Side chain edits in a minibinder against a cytoplasmic protein

Our target is a cytoplasmic protein, or possibly one domain of it, with this sequence: MLPLSSAVWRRLQRSPFRRRFQLSDAEWHYLQTKGWPQVLNHARDFIDTRLAPARISYDGRQTPMRGHPVFVAQHATATCCRSCLEKWHHIPRGRALSGGEKLYILALLAHWLAAQTPR

The site is a patch of helices and loops, and against it we start with this 94-residue minibinder: SDDEVKKKLLKRLKKVGPDSENFKKLKKALFAVKNFAQFFALADAALIYLDEMKEAGVSKEDRKEAVKIIKEMLRFLAKLHGFAFEDENFDYND

This is the structural model for those sequences.
Amino acid sequence: MLPLSSAVWRRLQRSPFRRRFQLSDAEWHYLQTKGWPQVLNHARDFIDTRLAPARISYDGRQTPMRGHPVFVAQHATATCCRSCLEKWHHIPRGRALSGGEKLYILALLAHWLAAQTPR
Amino acid sequence: SDDEVKKKLLKRLKKVGPDSENFKKLKKALFAVKNFAQFFALADAALIYLDEMKEAGVSKEDRKEAVKIIKEMLRFLAKLHGFAFEDENFDYND
């Protein structure tokens, strides 16, 4: 099981590009309007369908950069693609994500989204 | 070739900014890109270099040219590798 630790958050803060991701006003309002249960259900679906498969022939194309708050969170937490999951979270490519790995990713997304504040 | 495009972009960038340790790191990152994680590492190296240019007092005109060149680098690699990326995703303001 991969632990959710302060070390990964500290490493992410050292990436100036990832550190600059924050929700736009529209993305923030989407989160507020849809509410936490629905947005987390969306995140679950995105993980299951876009990240989980063993083979990703188009790694780096499956998570849009913006639009949905979850997409922004994925880029900020390095959970946007399998190469990022491998580099930042030590989740190997070449096999499907386990249930535990999916829950770890969901927890990162929820944590990052919960830390967001209105501009 | 792909390498010739990268070399040409680096030569243009060197004309407007310092030949520094951060420039060398940006060059290394540019030639290393094969996956999306490395693509973001290039974006990181580029932001660090742009901040160095600002701190060193490089002119606003030259810094704008550097941003243009860096966007060309990112666009070239995104097209070459099929990454999800558009110019507005690299939003650098002075």

On the target, P16, F17, M65, C80, C81 and C84 offer nonpolar surface, while R18, R20, R61 and K87 bring positive charge. The binder meets this site with its third helix and with loop residues. The structures are computed, and each effect I describe reflects a predicted interface rather than a measurement. Every round edits the best design so far, which I'll call the template.

We begin with D to E at position 44. For this variant, predicted affinity for the target falls sharply relative to the template. The binder's D44, on the third helix, rests against the target's S15 and P16 and hydrogen bonds to S15 and the backbone of F17. Glutamate keeps the charge but is one carbon longer, and with it the binder has no dependable placement. I infer that those bonds need the shorter reach.

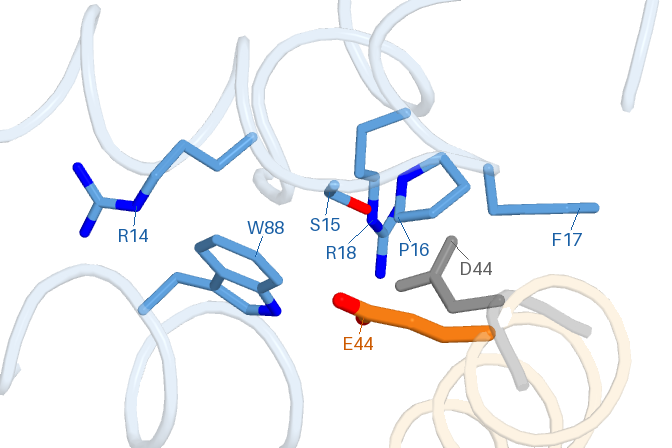
D to E at position 44, with the old side chain gray, the new one orange, and target residues including S15, P16 and F17 blue. Dashes in these pictures mark polar contacts in a single prediction; only those that persist from model to model count as bonds in the text.

Round two pairs A to Y at position 37 with G to W at position 82. If I had to sum up the prediction, it'd be much worse. The binder's A37 nestles against the target's S83, C84 and K87, with its backbone hydrogen bonded to S83. In a binder loop, G82 makes a backbone hydrogen bond to the target's R61. A large ring could crowd either spot, but the variant doesn't dock convincingly, and we can't divide the blame.

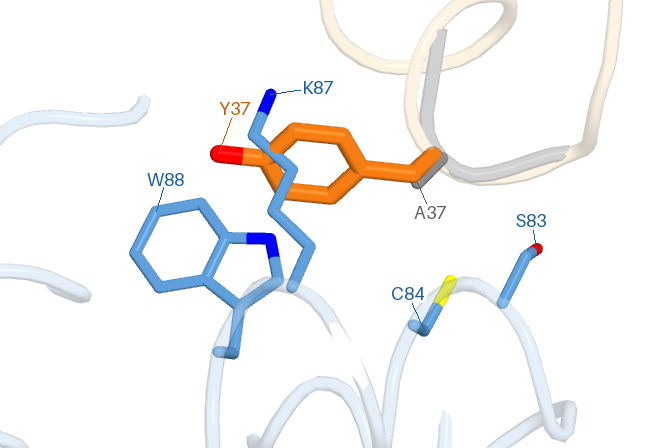
A to Y at position 37, laid onto the template's pose beside the target's S83, C84, K87 and W88.

Next is A to F at position 84. According to the prediction, this variant binds far worse than the template. The binder's A84 lies in a loop against the target's R61 and shares a backbone-to-backbone hydrogen bond with G60. With phenylalanine, the arrangement of the complex becomes uncertain. Backbones that approach so closely may leave little room for a ring.

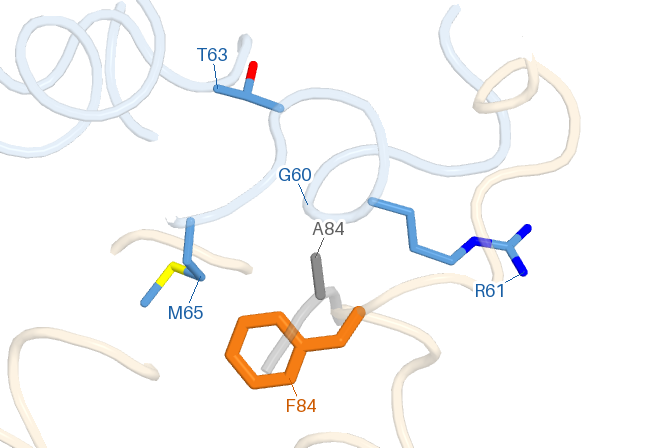
A to F at position 84, overlaid on the template's pose near the target's G60, R61, T63 and M65.

Round four is F to L at position 40, and the calculation suggests much poorer binding. From the third helix, the binder's F40 reaches the target's F17, R18, F21, M65 and H75. Leucine is also hydrophobic, but it is smaller and branched, and no reliable pose emerges. Being greasy is apparently not enough here, and the flat ring may matter.

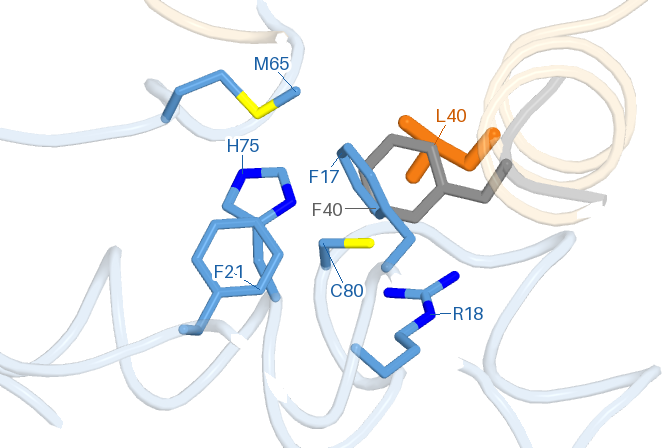
F to L at position 40, among the target's F17, R18, F21, M65 and H75.

If the binder takes on E to K at position 72 and E to H at position 86, its predicted engagement with the target is badly impaired. Neither E72, on the binder's fourth helix, nor E86, in a loop, touches the target consistently, so the contacts don't explain why the variant fails to settle. Both edits remove negative charge, which might matter beside a basic site, but that is a guess.

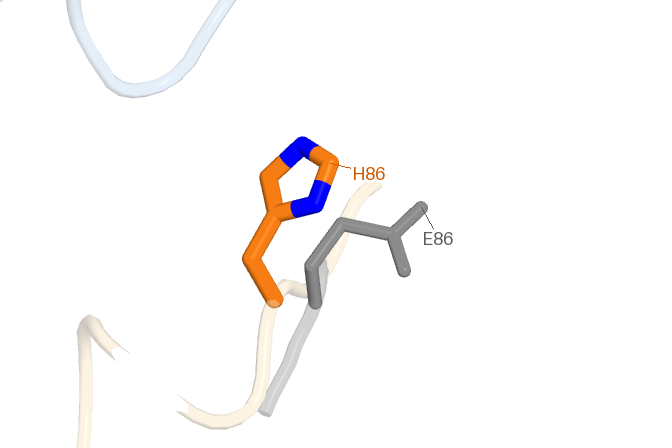
E to H at position 86, laid onto the template's pose, with no target residue close enough to draw.

With A to D at position 43, modelled affinity drops far below the template's. The binder's A43 sets its methyl group against the target's F17, whereas the aspartate variant can't be placed with confidence. The likely cost is pressing a charged group, which prefers water, against a nonpolar ring.

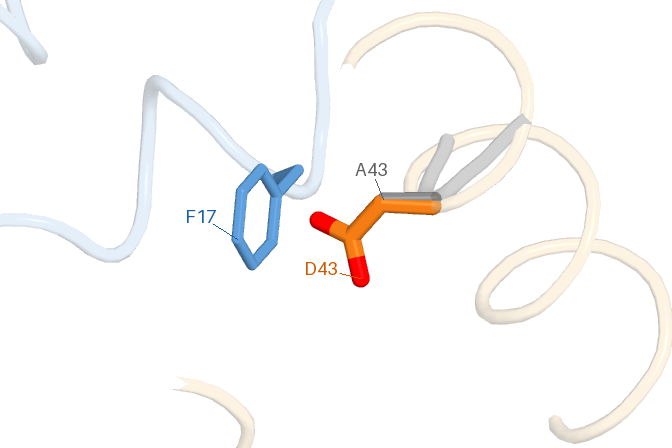
A to D at position 43, superimposed on the template's pose next to the target's F17.

Round seven brings F to Q at position 40. In a word, the forecast is worse, and by a wide margin. Glutamine puts a flexible, polar chain where the binder's ring meets the target's F17, M65 and their neighbors, and the docking becomes unreliable. Taken with leucine, this suggests that shape counts here.

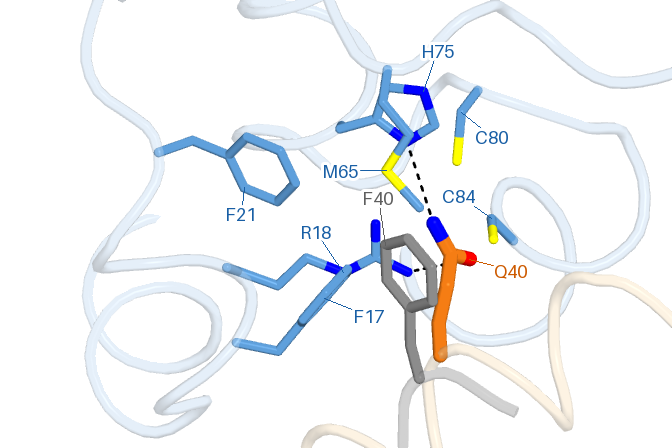
F to Q at position 40, with target residues including F17, R18, M65 and H75.

Now F to M at position 83. The prediction has this variant binding worse than the template. The binder's loop residue F83 only grazes the target's D59, G60 and R61, and methionine grazes R61 alone. Such light contacts explain little, though the ring may help hold the loop in shape.

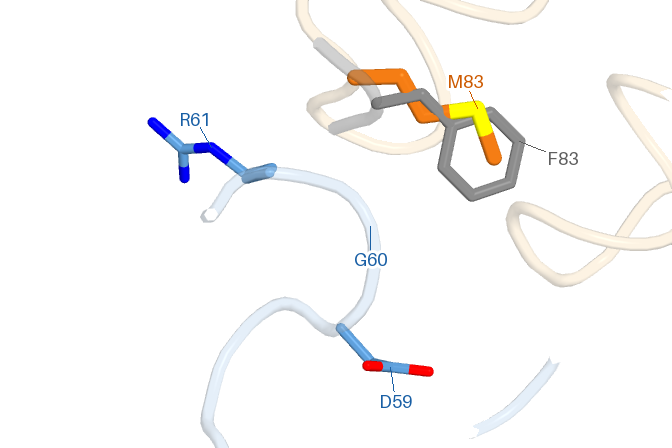
F to M at position 83, beside the target's D59, G60 and R61.

Evaluating A to L at position 41 points to much weaker predicted binding. The binder's A41, on the third helix, just brushes the target's K87, and with leucine there is no trustworthy pose. A bulkier hydrocarbon offers nothing to the lysine's charge and may get in its way.

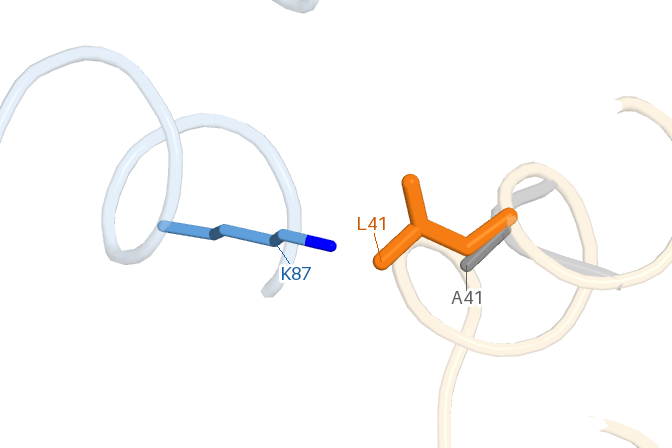
A to L at position 41, laid onto the template's pose near the target's K87.

Give the binder A to L at position 84, and its engagement is expected to suffer severely. The template's alanine sits close to the target's G60 and R61, while the leucine variant finds no clear seat. An aromatic and an aliphatic replacement have now fared alike, so size is the probable obstacle.

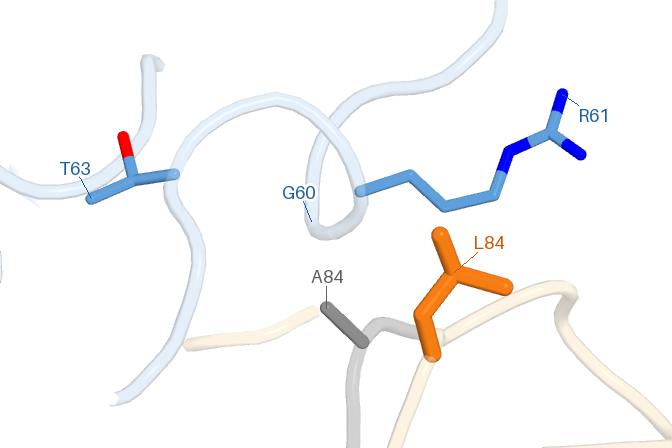
A to L at position 84, overlaid on the template's pose by the target's G60, R61 and T63.

Round eleven is F to A at position 36, and predicted affinity rises relative to the template. The binder's F36, at the start of the third helix, presses on the target's H75, C80, C81 and G60. Alanine only skims G60, C81, S83 and C84. Nearby, the binder's F40 trades the target's F21 and H75 for C84, and the binder's F90 leaves the target's F17. Perhaps the ring at 36, for all its contacts, keeps the helix from seating comfortably. A36 goes into the template.

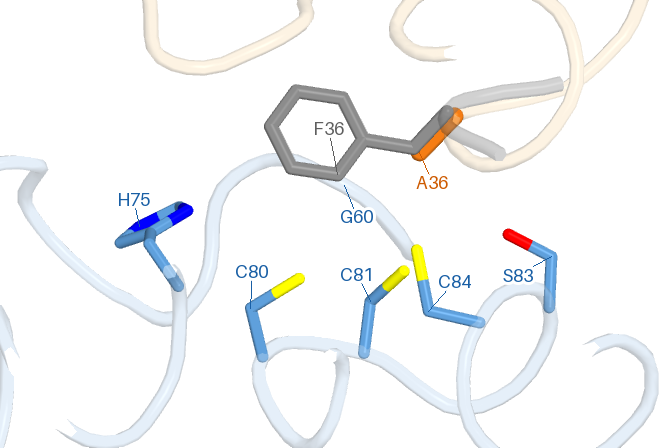
F to A at position 36, with the target's G60, H75, C80, C81, S83 and C84.

Then comes F to Y at position 40. My one-word summary of the prediction is worse. Both rings touch the target's F17, R18 and M65, but tyrosine exchanges C84 for C80 and hydrogen bonds to H75. The binder's F90 also returns to the target's F17. The new bond may not repay the cost of fitting in a hydroxyl and stripping it of water.

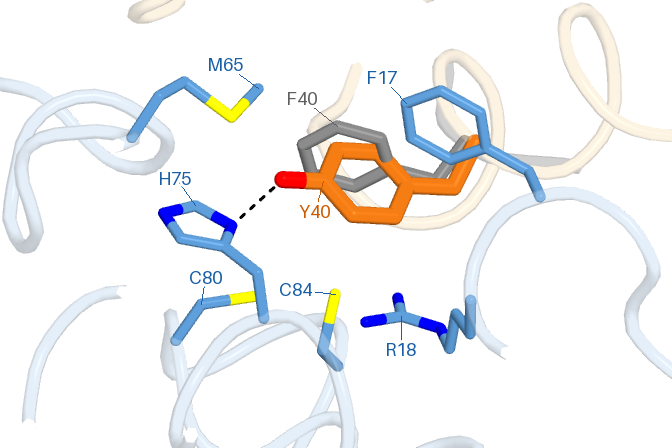
F to Y at position 40, among the target's F17, R18, M65, H75, C80 and C84.

The variant with A to D at position 41 is predicted to bind better than the template. Where alanine hardly reaches the target's K87, aspartate forms a salt bridge with it. Recall leucine at this position: the comparison suggests that the benefit comes from complementary charge. We carry D41 forward alongside A36.

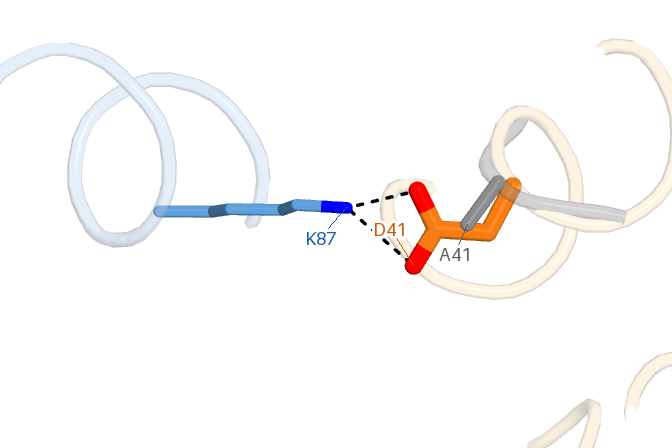
A to D at position 41, next to the target's K87.

For L to Y at position 47, the calculation suggests essentially unchanged binding. Farther along the third helix, either side chain lies against the target's P16, F17 and R20. The two seem to cover that surface about equally well, and the template keeps its leucine.

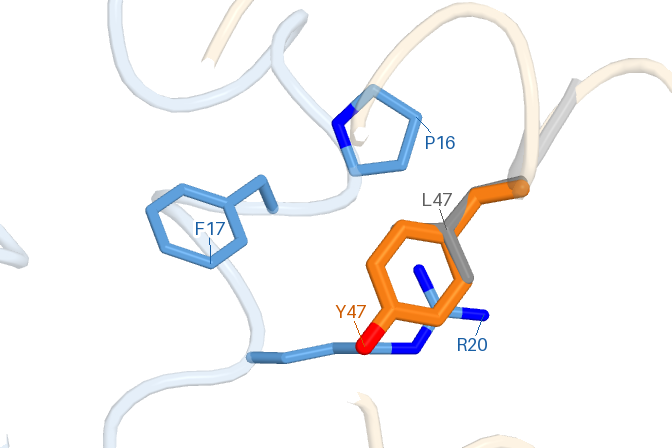
L to Y at position 47, against the target's P16, F17 and R20.

If we make the edit A to I at position 36, modelled engagement is greatly impaired. Isoleucine makes firmer contact with the target's G60 and C81, and the binder's F40 and F90 regain the target's F21 and F17, respectively. But the binder's A37 loses touch with the target's S83 and K87, giving up its backbone hydrogen bond to S83. Phenylalanine at 36 allows that bond, so I suspect that isoleucine's branching close to the backbone is especially awkward.

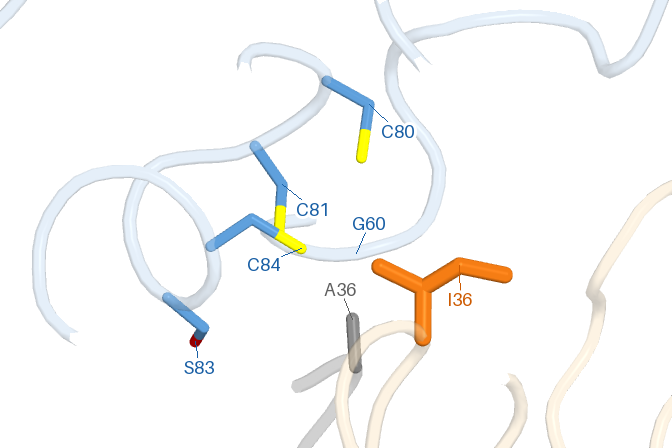
A to I at position 36, with the target's G60, C80, C81, S83 and C84.

Round sixteen repeats D to E at position 44, now with A36 and D41 present. Computed affinity falls steeply. This time we have a pose to inspect: glutamate still touches the target's S15 and P16 and hydrogen bonds to S15, but the bond to the backbone of F17 is gone. That supports the idea that aspartate's length puts its carboxylate just where the target's backbone can use it.

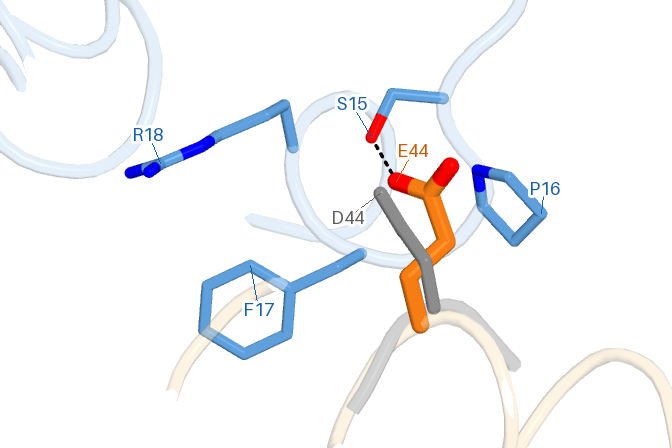
D to E at position 44, beside the target's S15, P16, F17 and R18.

Next we combine F to D at position 40 with D to N at position 41. Put briefly, the prediction is far worse. The binder's F40 at this stage contacts the target's F17, R18, M65, H75 and C84. Aspartate instead forms salt bridges with R18 and K87 and a hydrogen bond to W88, while the binder's N41 reduces its position's salt bridge with K87 to a hydrogen bond.

Other contacts shift too. The binder's A84 picks up the target's M65, and its N89 picks up F21 and R66. Meanwhile, the binder's N35 loses the target's S83, and its A37 loses both C84 and the bond to S83. The new polar contacts may pull the helix out of place, though neither edit is tested alone.

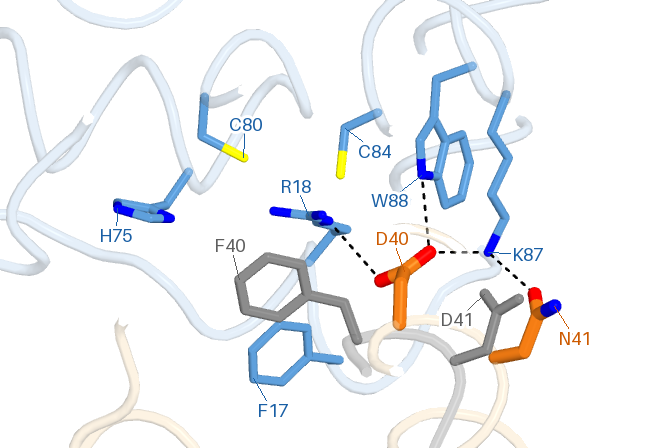
F to D at position 40 and D to N at position 41, with target residues including F17, R18, K87 and W88.

Round eighteen joins F to H at position 40 with G to A at position 82. According to the prediction, this variant binds better than the template. Histidine gives up the target's M65, H75 and C84, but keeps a flat ring against F17 and R18 and adds a hydrogen bond to R18. In the binder's loop, G82 by now only brushes the target's R61, whereas alanine rests on the target's Y58. Either edit, or both, could supply the gain, and both enter the template.

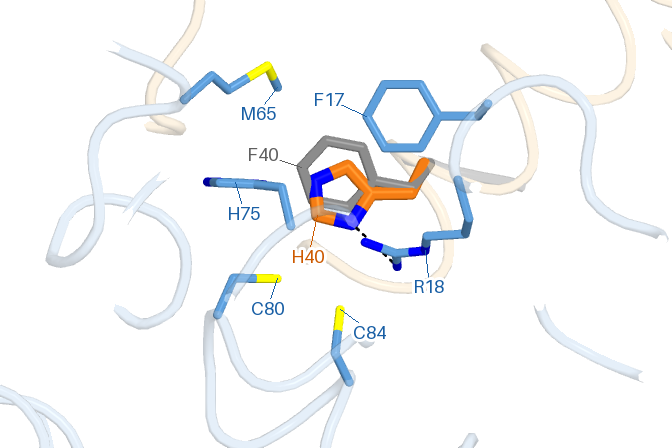
F to H at position 40, with target residues including F17, R18, M65 and H75.

Modelling A to T at position 37 together with H to R at position 40 suggests much poorer binding. Threonine adds a branch where the binder's alanine fits against the target's S83, C84 and K87. Arginine replaces the ring and brings positive charge toward the target's R18. Crowding and repulsion are both plausible, but the paired edits yield no credible pose, and I can't tell their effects apart.

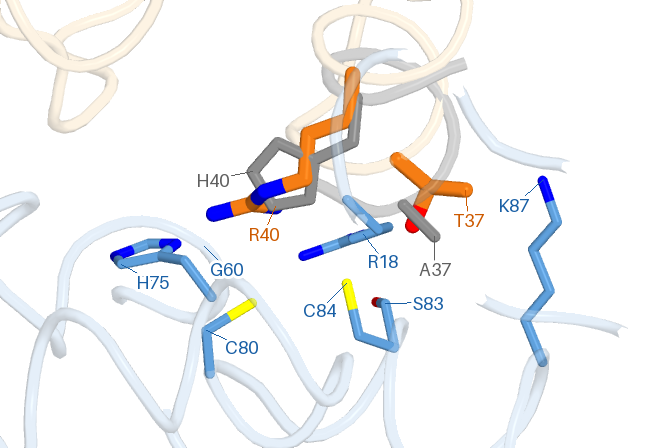
A to T at position 37 and H to R at position 40, with target residues including R18, S83, C84 and K87.

The best design overall is therefore the one from round eighteen, carrying A36, H40, D41 and A82. It is predicted to bind far better than the starting design, and its interface is modelled with confidence.

Here is its sequence: SDDEVKKKLLKRLKKVGPDSENFKKLKKALFAVKNAAQFHDLADAALIYLDEMKEAGVSKEDRKEAVKIIKEMLRFLAKLHAFAFEDENFDYND

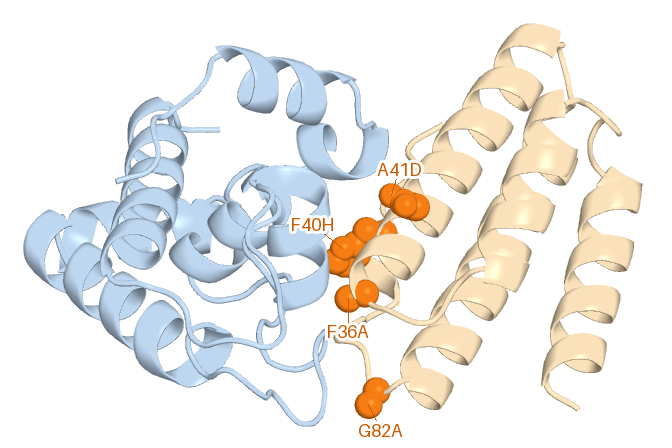
The whole final complex, with the target pale blue, the binder pale orange, and the side chains that differ from the start as orange spheres.

So what does this target want from a binder? The predictions favor an interface carried by the third helix, beginning with small residues at 36 and 37 against the target's C81, S83 and C84. At 40 they favor a compact ring against the target's F17 and R18, either phenylalanine or, in the best design, histidine accompanied by alanine at 82. They favor aspartate at 41 to pair with the target's K87, and aspartate at 44 to bond with its S15 and the backbone of F17. The target's P16 and F17 patch suits alanine at 43 and leucine or tyrosine at 47. In the binder's loop, phenylalanine at 83 and alanine at 84 are preferred beside the target's G60.

The same predictions argue against bulk at 36 or 84, leucine at 41, a carboxylate at 43, a longer acid at 44, and losing the ring or adding a hydroxyl at 40. Above all, they favor preserving the hydrogen bonds that involve the backbone, even when a larger side chain offers more contact.